User: The binder covers a patch of loops and strands, edged by a helix, on inosine-5'-monophosphate dehydrogenase from Gammaproteobacteria.

The target sequence is: MKGKTLLVKDVMSKDAFFVHPETSITQCVLGLAQHKLSGAPVADNYGQLIGFVSEQDMLPALVQSVYYCDEPRRVGDVMQSEVLTVNPNEHVLQVAKLMLEAKPKVYPVIEDNRLIGIITRRQVTTALIHSQEKCVPV

The starting binder, a 92-residue minibinder, is: GKEELLEEVKEIIEKLKKLIKKVTEKGMHSVMMQAWRILTIAEKLKRKDLIKKMKEIADALKKAQFDDDEEEAKKSLKKAKKLAKEVKKELQ

Predicted complex (target, then binder):
Amino acid sequence: MKGKTLLVKDVMSKDAFFVHPETSITQCVLGLAQHKLSGAPVADNYGQLIGFVSEQDMLPALVQSVYYCDEPRRVGDVMQSEVLTVNPNEHVLQVAKLMLEAKPKVYPVIEDNRLIGIITRRQVTTALIHSQEKCVPV
Amino acid sequence: GKEELLEEVKEIIEKLKKLIKKVTEKGMHSVMMQAWRILTIAEKLKRKDLIKKMKEIADALKKAQFDDDEEEAKKSLKKAKKLAKEVKKELQ
């Protein structure tokens, strides 16, 4: 890049898949599969982030349902309330550094305590390769 | 600013027109995310009247998303569109 910084807002998915705490785990699993995501942000009605749900978070309830005919569970029953997030004005390189240390592949993008998108590891790695096209390797 | 807000409102109205004709999960997510973006801009501009209307739009969108009856869902989407048109008029 000719001195131009690449920001999260330049790379992120603005119309990202999300769920509500009332979303059934069945619908959440199907939505993640359709969108090729391993997890999704959980938001309230006005877009405030209240959690994150992954395929791993839902797996125990799905296994239990195979053995027991219990009532359907909701995303709110299994979601994680502590969520690693990023700001749209952060540099993509800083998000990449975060990804070196943290496990999540999908990060909610939050501005003013509101969900505005997601950024994935694939989006970050793709963006970094594009930046390398402007550099002459030694 | 006010120009960015007007463009977002025009766009959500067009998305709602399409969604009313054919309700899709992707369309529902897109209009909801856009309503949240509009709500954020309205909050930064401290427009309490627009904040209130945008929350009513978000409520109508959530009701449509979780309504098992397609005709009731479309009624809620039409309410959201009517409210969005009122917001557009107030910005012009």

How do the two meet?

Advisor: The binder's second helix lies across target D15, F18 and the stretch from E111 to I116. Its third helix faces target H20, E22, N45 and Y46. All structures and binding outcomes here are a model's predictions, not measurements. Each trial mutates the running best, initially the starting binder, and is compared with it.

User: What happens in the first trial, with W36F and Q65R?

Advisor: Predicted binding is about unchanged, so neither mutation is kept. In the second helix, the smaller ring still lies against target F18, N45, Y46, G47 and R114, but gives up A43, L115 and the hydrogen bond to N45's backbone. In the third helix, R65 loses glutamine's hydrogen bond to target H20. These contacts appear dispensable.

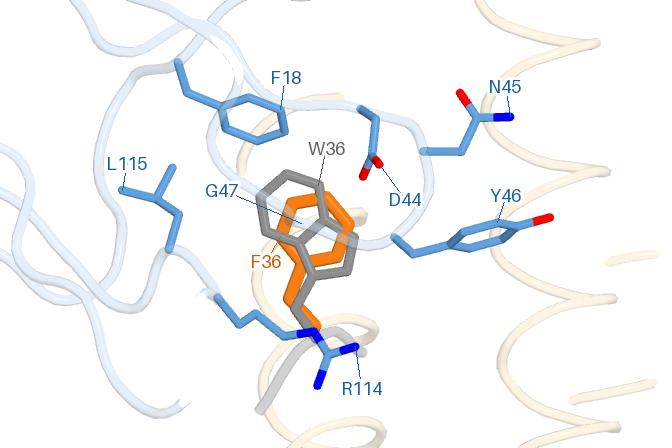
W36F near target F18, N45, Y46 and R114, with the old side chain gray, the new one orange and target residues blue. Each close-up shows one of several predicted models, with close polar atoms joined by dashes; the discussion ignores those that don't recur across predictions.

User: What about A58V with F66K?

Advisor: Computed binding goes down. V58 meets target Y46 as alanine does, but binder D59 loses its packing there and its hydrogen bond to target N45. F66 rests on target H20 and E22, whereas lysine only grazes E22. Crowding near Y46 or losing the ring could be responsible.

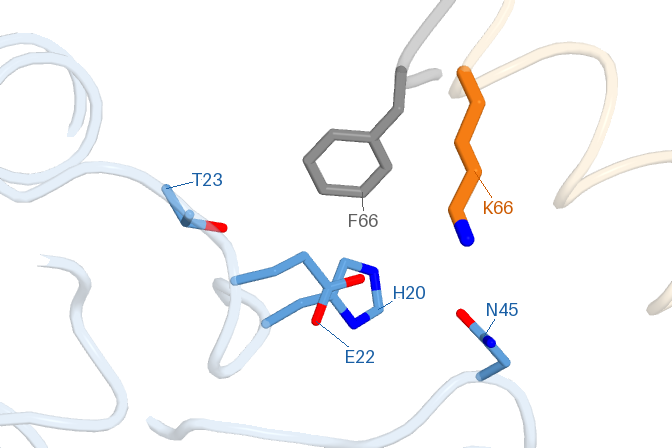
F66K beside target H20, E22 and T23.

User: And E25Y with K44Y, at opposite ends of the second helix?

Advisor: The pair is expected to reduce affinity. Y25 gains packing against target F17 and H35, where glutamate makes little contact. Y44, however, has no lasting contact, and lysine's salt bridges to target E111 and D112 disappear. The lost charge pairing may outweigh the added packing.

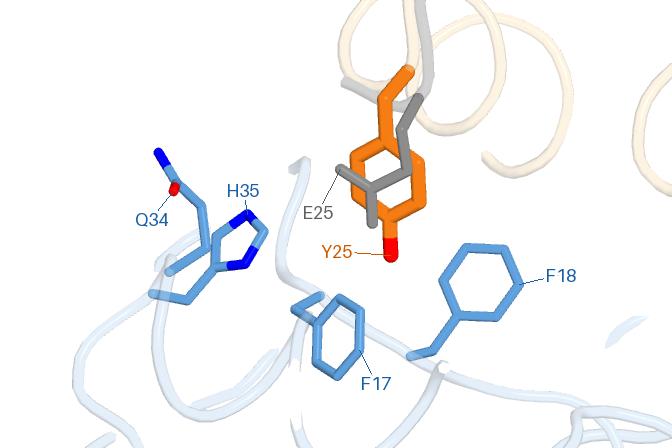
E25Y beside target F17, Q34 and H35.

User: How do D59Y and F66Y fare?

Advisor: This design is predicted to bind worse. Binder D59 hydrogen-bonds to target N45 and Y46, while the bulky tyrosine engages neither. Y66 stays on target H20 and trades E22 packing for a hydrogen bond to T23. Position 59 looks the likelier source of the loss.

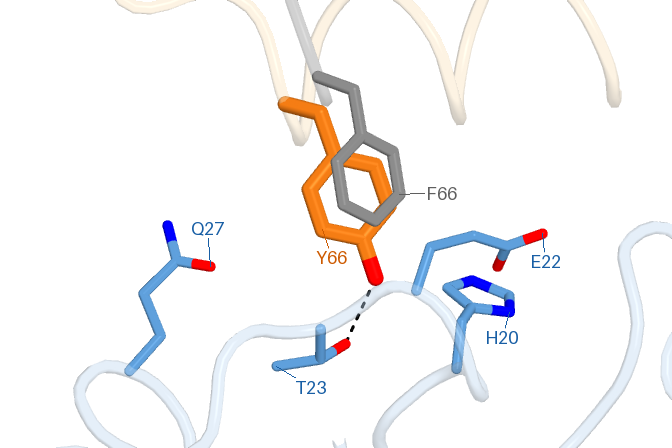
F66Y near target H20, E22 and T23.

User: What do M33V and F66Q do?

Advisor: They are predicted to diminish binding. Binder M33's long, flexible side chain spans target D15, F18, L115 and I116, but the short valine reaches only F18. Q66 leaves target H20 and scarcely meets E22. Both mutations remove packing, so either could contribute.

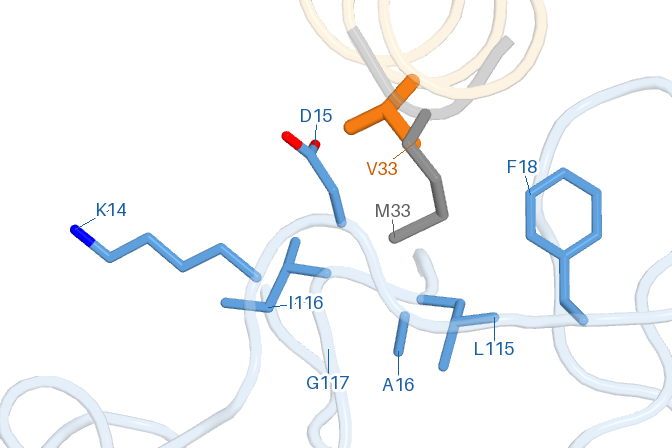
M33V among target D15, F18, L115 and I116.

User: Suppose the trial is D59V with K62E.

Advisor: Computed binding drops sharply. V59 touches target Y46, but its side chain cannot make aspartate's hydrogen bonds. E62 hydrogen-bonds to target N45, yet replaces lysine's salt bridge to target E22 with a like charge nearby. Repulsion may compound the loss at position 59.

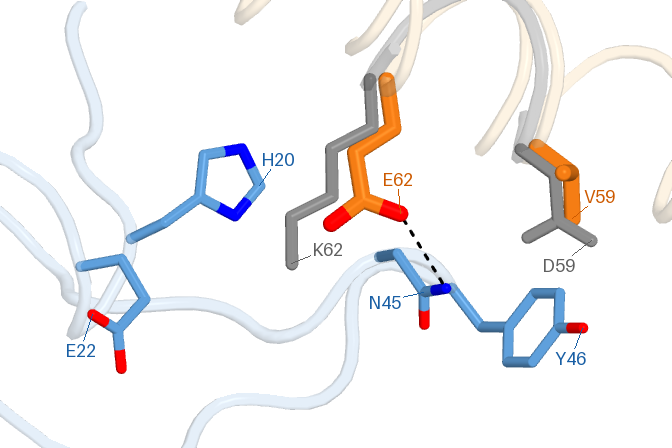
K62E and D59V facing target E22, N45 and Y46.

User: What comes of K62F and Q65F?

Advisor: Expected affinity stays about level, and the running best stands. F62 gives up the salt bridge to target E22 but lies against H20 and N45. F65 loses the hydrogen bond to target H20 and finds no stable partner. Ring packing at position 62 may substitute for the charge pair.

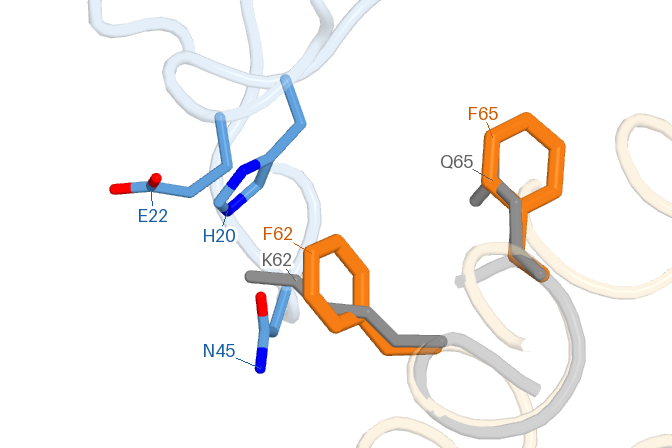
K62F and Q65F near target H20, E22 and N45.

User: And histidines, with D59H and F66H?

Advisor: These are predicted to destabilize the complex. Although histidine can hydrogen-bond, H59 does not hold on to target N45 or Y46. H66 loses the packing on target H20 and only brushes E22. The smaller, more polar ring seems a poor stand-in for phenylalanine, though both changes remove contacts.

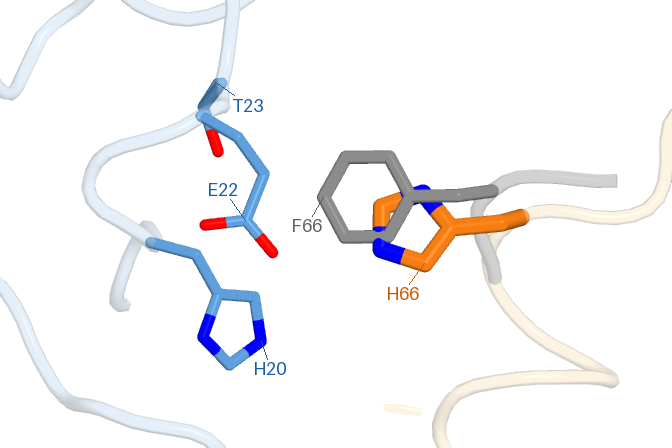
F66H beside target H20, E22 and T23.

User: How about R37I and E43D, in the second helix?

Advisor: Expected affinity falls steeply. Binder R37 forms a salt bridge with target D15 and a hydrogen bond to K14's backbone, and isoleucine can make neither. The shorter D43 still pairs with target R114, though binder W36 no longer packs against that arginine. Losing R37 is the more obvious cost, but shortening E43 may also matter.

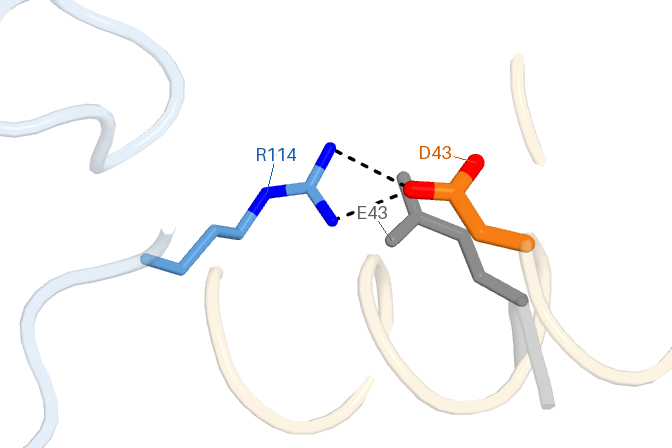
E43D facing target R114.

User: What is the result of L39H with E43M?

Advisor: The design is predicted to bind far worse. Binder L39 packs against target R114 while E43 pairs with its charge, and both replacements barely reach it. Binder W36 and T40 lose their R114 contacts too. This suggests that the arginine needs a cluster of nonpolar and polar partners around it.

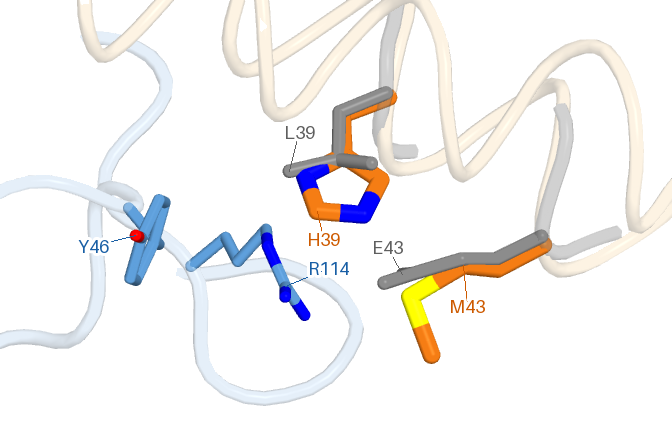
L39H and E43M near target Y46 and R114.

User: What about K55E and D59N?

Advisor: Computed binding goes down, and the contacts do not explain why. E55 packs on target Y46 as lysine does, and N59 retains aspartate's hydrogen bonds to target N45 and Y46. Both mutations alter charge, so electrostatics may be involved.

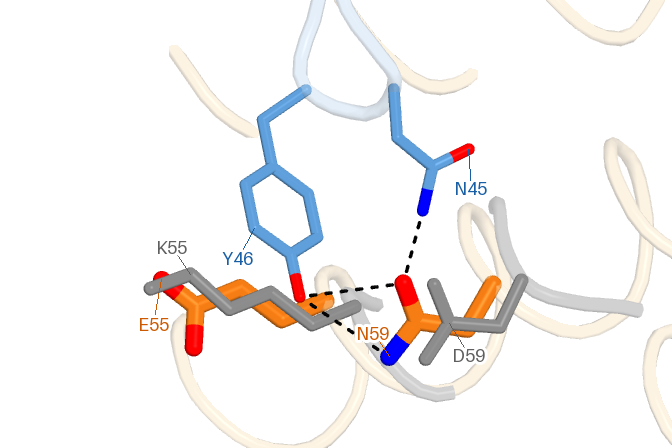
D59N and K55E beside target N45 and Y46.

User: How does W36F do when paired with K62H?

Advisor: The pair is predicted to boost binding, and both mutations enter the running best. F36 again keeps most of tryptophan's packing, including target F18, Y46 and R114. H62 exchanges the salt bridge to target E22 for packing on H20 and a hydrogen bond to N45, which it also packs against. Elsewhere, binder R37 gains packing on target K14 and I116, while binder T40 loses its bond to R114 and binder K44 its bridge to D112. Since W36F with Q65R makes little difference, histidine plausibly helps, but it is never tested alone.

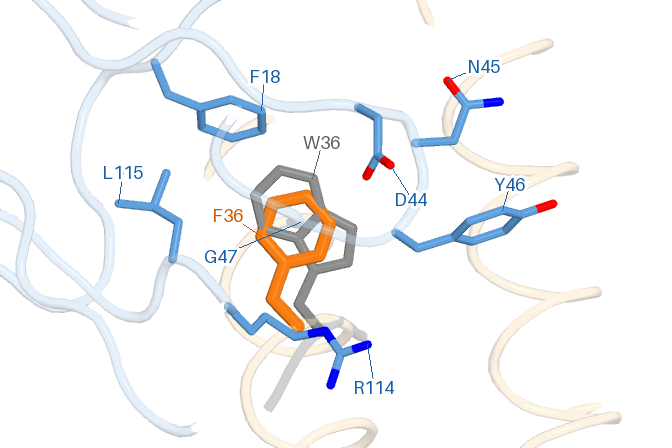
W36F among target F18, N45, Y46, G47 and R114.

User: From that design, what do F36I and E43W do?

Advisor: They are predicted to destabilize the complex severely. I36 keeps target F18 and G47 but loses N45, Y46 and R114. W43 lies against target R114 without glutamate's salt bridge, and binder L39 slips off it. Packing at position 43 apparently cannot cover the combined losses.

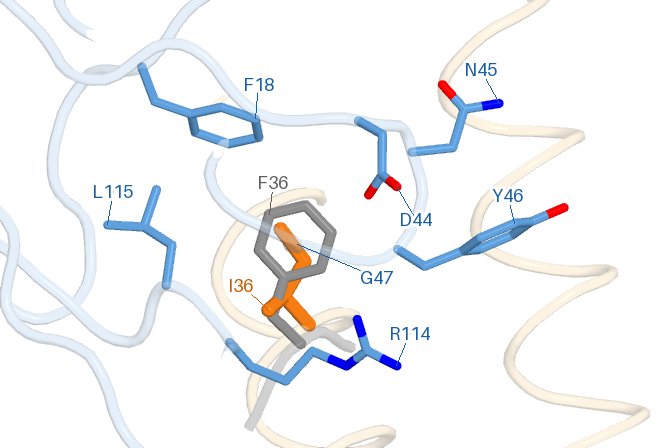
F36I near target F18, N45, Y46, G47 and R114.

User: And K15R with F36L?

Advisor: Computed binding goes down by a wide margin. In the first helix, binder R15 preserves lysine's salt bridge to target D15. L36 contacts target F18, Y46 and G47 but falls short of N45 and R114. Together with the isoleucine result, this suggests that the site needs a broad aromatic ring and that hydrophobicity alone is insufficient.

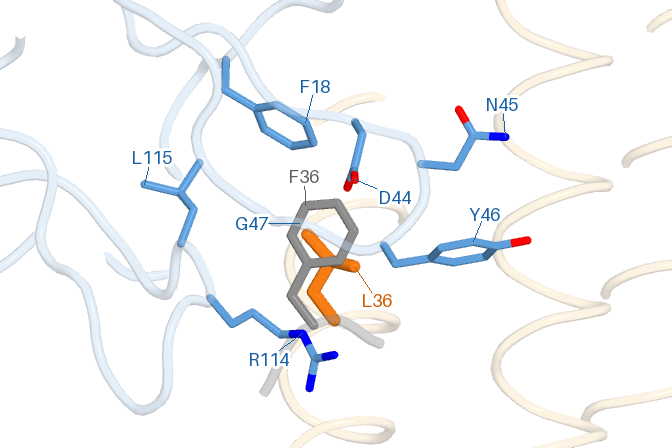
F36L near target F18, N45, Y46, G47 and R114.

User: What happens with H29F and E43S?

Advisor: They are expected to reduce affinity. F29, early in the second helix, adds packing on target A16 and H35 but cannot make histidine's hydrogen bond to the backbone of target F18. Binder S30 and M33 also lose touch with target D15. S43 is short and uncharged, so the salt bridge to target R114 goes. Either polar loss could account for the result.

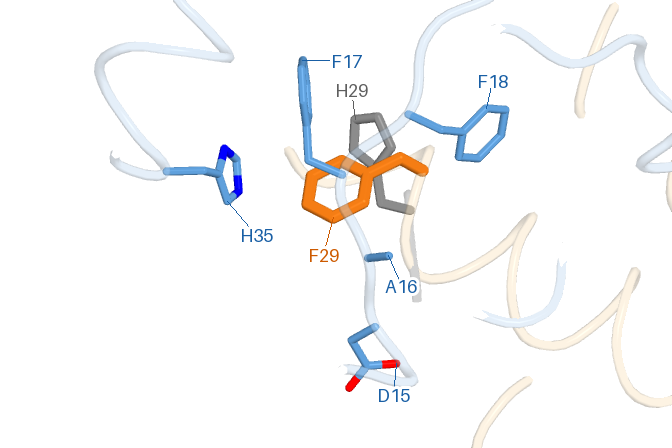
H29F beside target A16, F17, F18 and H35.

User: How do D59E and H62P turn out?

Advisor: This variant is predicted to bind worse. The longer E59 keeps aspartate's packing and hydrogen bond with target Y46. P62 still touches target H20 and N45 but loses the hydrogen bond to N45. Proline may also strain the third helix, although a cost from lengthening D59 cannot be excluded.

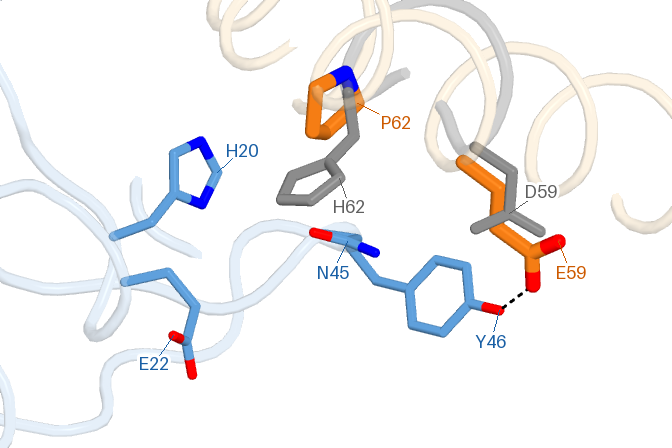
H62P and D59E facing target H20, N45 and Y46.

User: What about K44R and F66Y?

Advisor: Computed binding hardly moves, so neither is carried forward. R44 maintains the salt bridge to target E111. Y66 keeps a ring on target H20, again trading E22 packing for a hydrogen bond to T23. Its apparent tolerance here points to D59Y as the problem in the earlier pairing with F66Y.

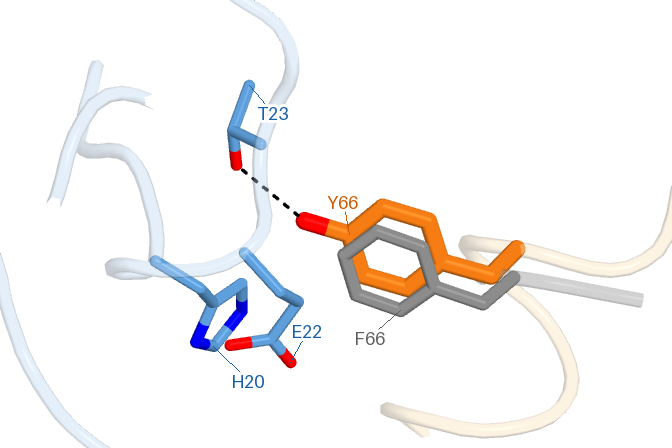
F66Y beside target H20, E22 and T23.

User: And K55M with D59Y?

Advisor: They are predicted to diminish binding greatly. M55 packs on target Y46 as lysine does, but Y59 loses aspartate's hydrogen bond and makes only glancing contact with target N45 and Y46. Binder L39 also leaves Y46. Tyrosine again seems ill suited to position 59, and removing K55's charge may add to the cost.

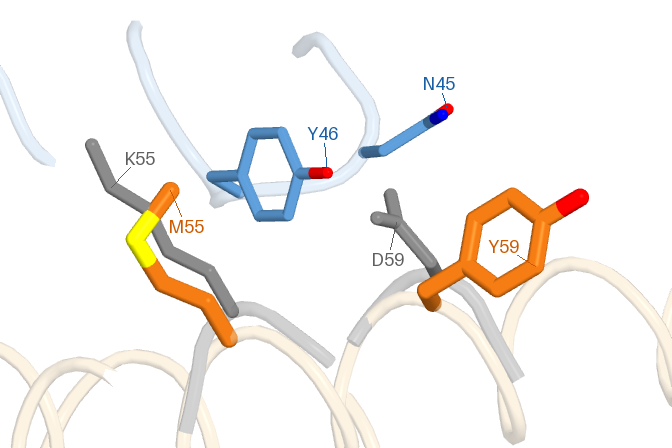
D59Y and K55M beside target N45 and Y46.

User: What do H29N and Q65R do?

Advisor: They are expected to enhance affinity, and this design becomes the running best. N29 retains histidine's packing on target F17 and F18 and extends its backbone hydrogen bonding from F18 to D15 and A16. An amide can both donate and accept hydrogen bonds, which suits an exposed loop backbone. R65 swaps the bond to target H20 for one to F18's backbone, a bond it lacks in the first trial. The two may work together, and neither can be credited alone.

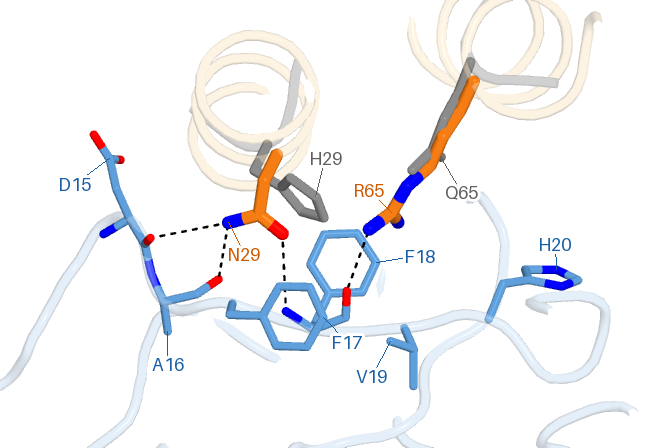
H29N and Q65R along target D15, A16, F17, F18 and H20.

User: Which design is best overall?

Advisor: That one, which carries H29N, W36F, K62H and Q65R and is predicted to bind better than the starting binder, with a confidently modelled interface.

Its sequence is: GKEELLEEVKEIIEKLKKLIKKVTEKGMNSVMMQAFRILTIAEKLKRKDLIKKMKEIADALHKARFDDDEEEAKKSLKKAKKLAKEVKKELQ

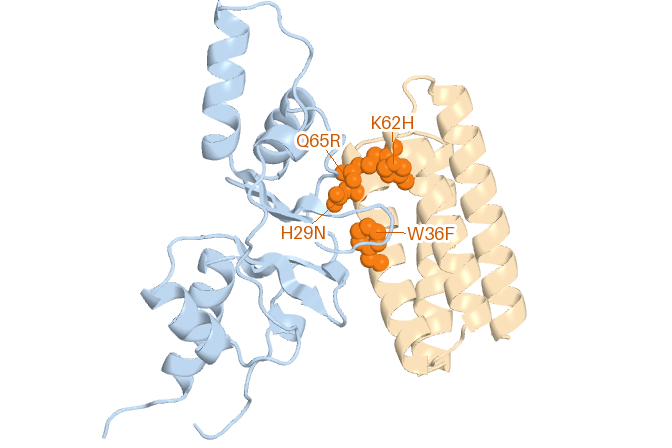
The final complex, with the target pale blue, the binder pale orange and the side chains that differ from the start as orange spheres.

User: So what does this target want from a binder?

Advisor: Because the mutations come in pairs, preferences at single positions are inferences. At the center, the predictions favor an aromatic ring at binder position 36, between target F18, Y46 and R114, with the long nonpolar M33 reaching target L115 and I116. Around these, they favor complementary charges: binder R37 against target D15, binder E43 against target R114 with L39 packing alongside, and lysine or arginine at position 44 against target E111.

Along the target's D15 to F18 loop, they favor backbone hydrogen bonds from binder N29 and R65 together. On the third helix, they favor aspartate at 59 beside target Y46, histidine at 62 against target H20 and N45, and phenylalanine or tyrosine at 66 on target H20.

The changes to avoid are those found in designs predicted to bind worse: aliphatic residues at 36, a shorter side chain at 33, any tested replacement of E43 or D59, loss of the positive charge at 37, 44 or 55, and glutamate or proline at 62. Extra packing that comes at the expense of these hydrogen bonds and salt bridges is generally not favored.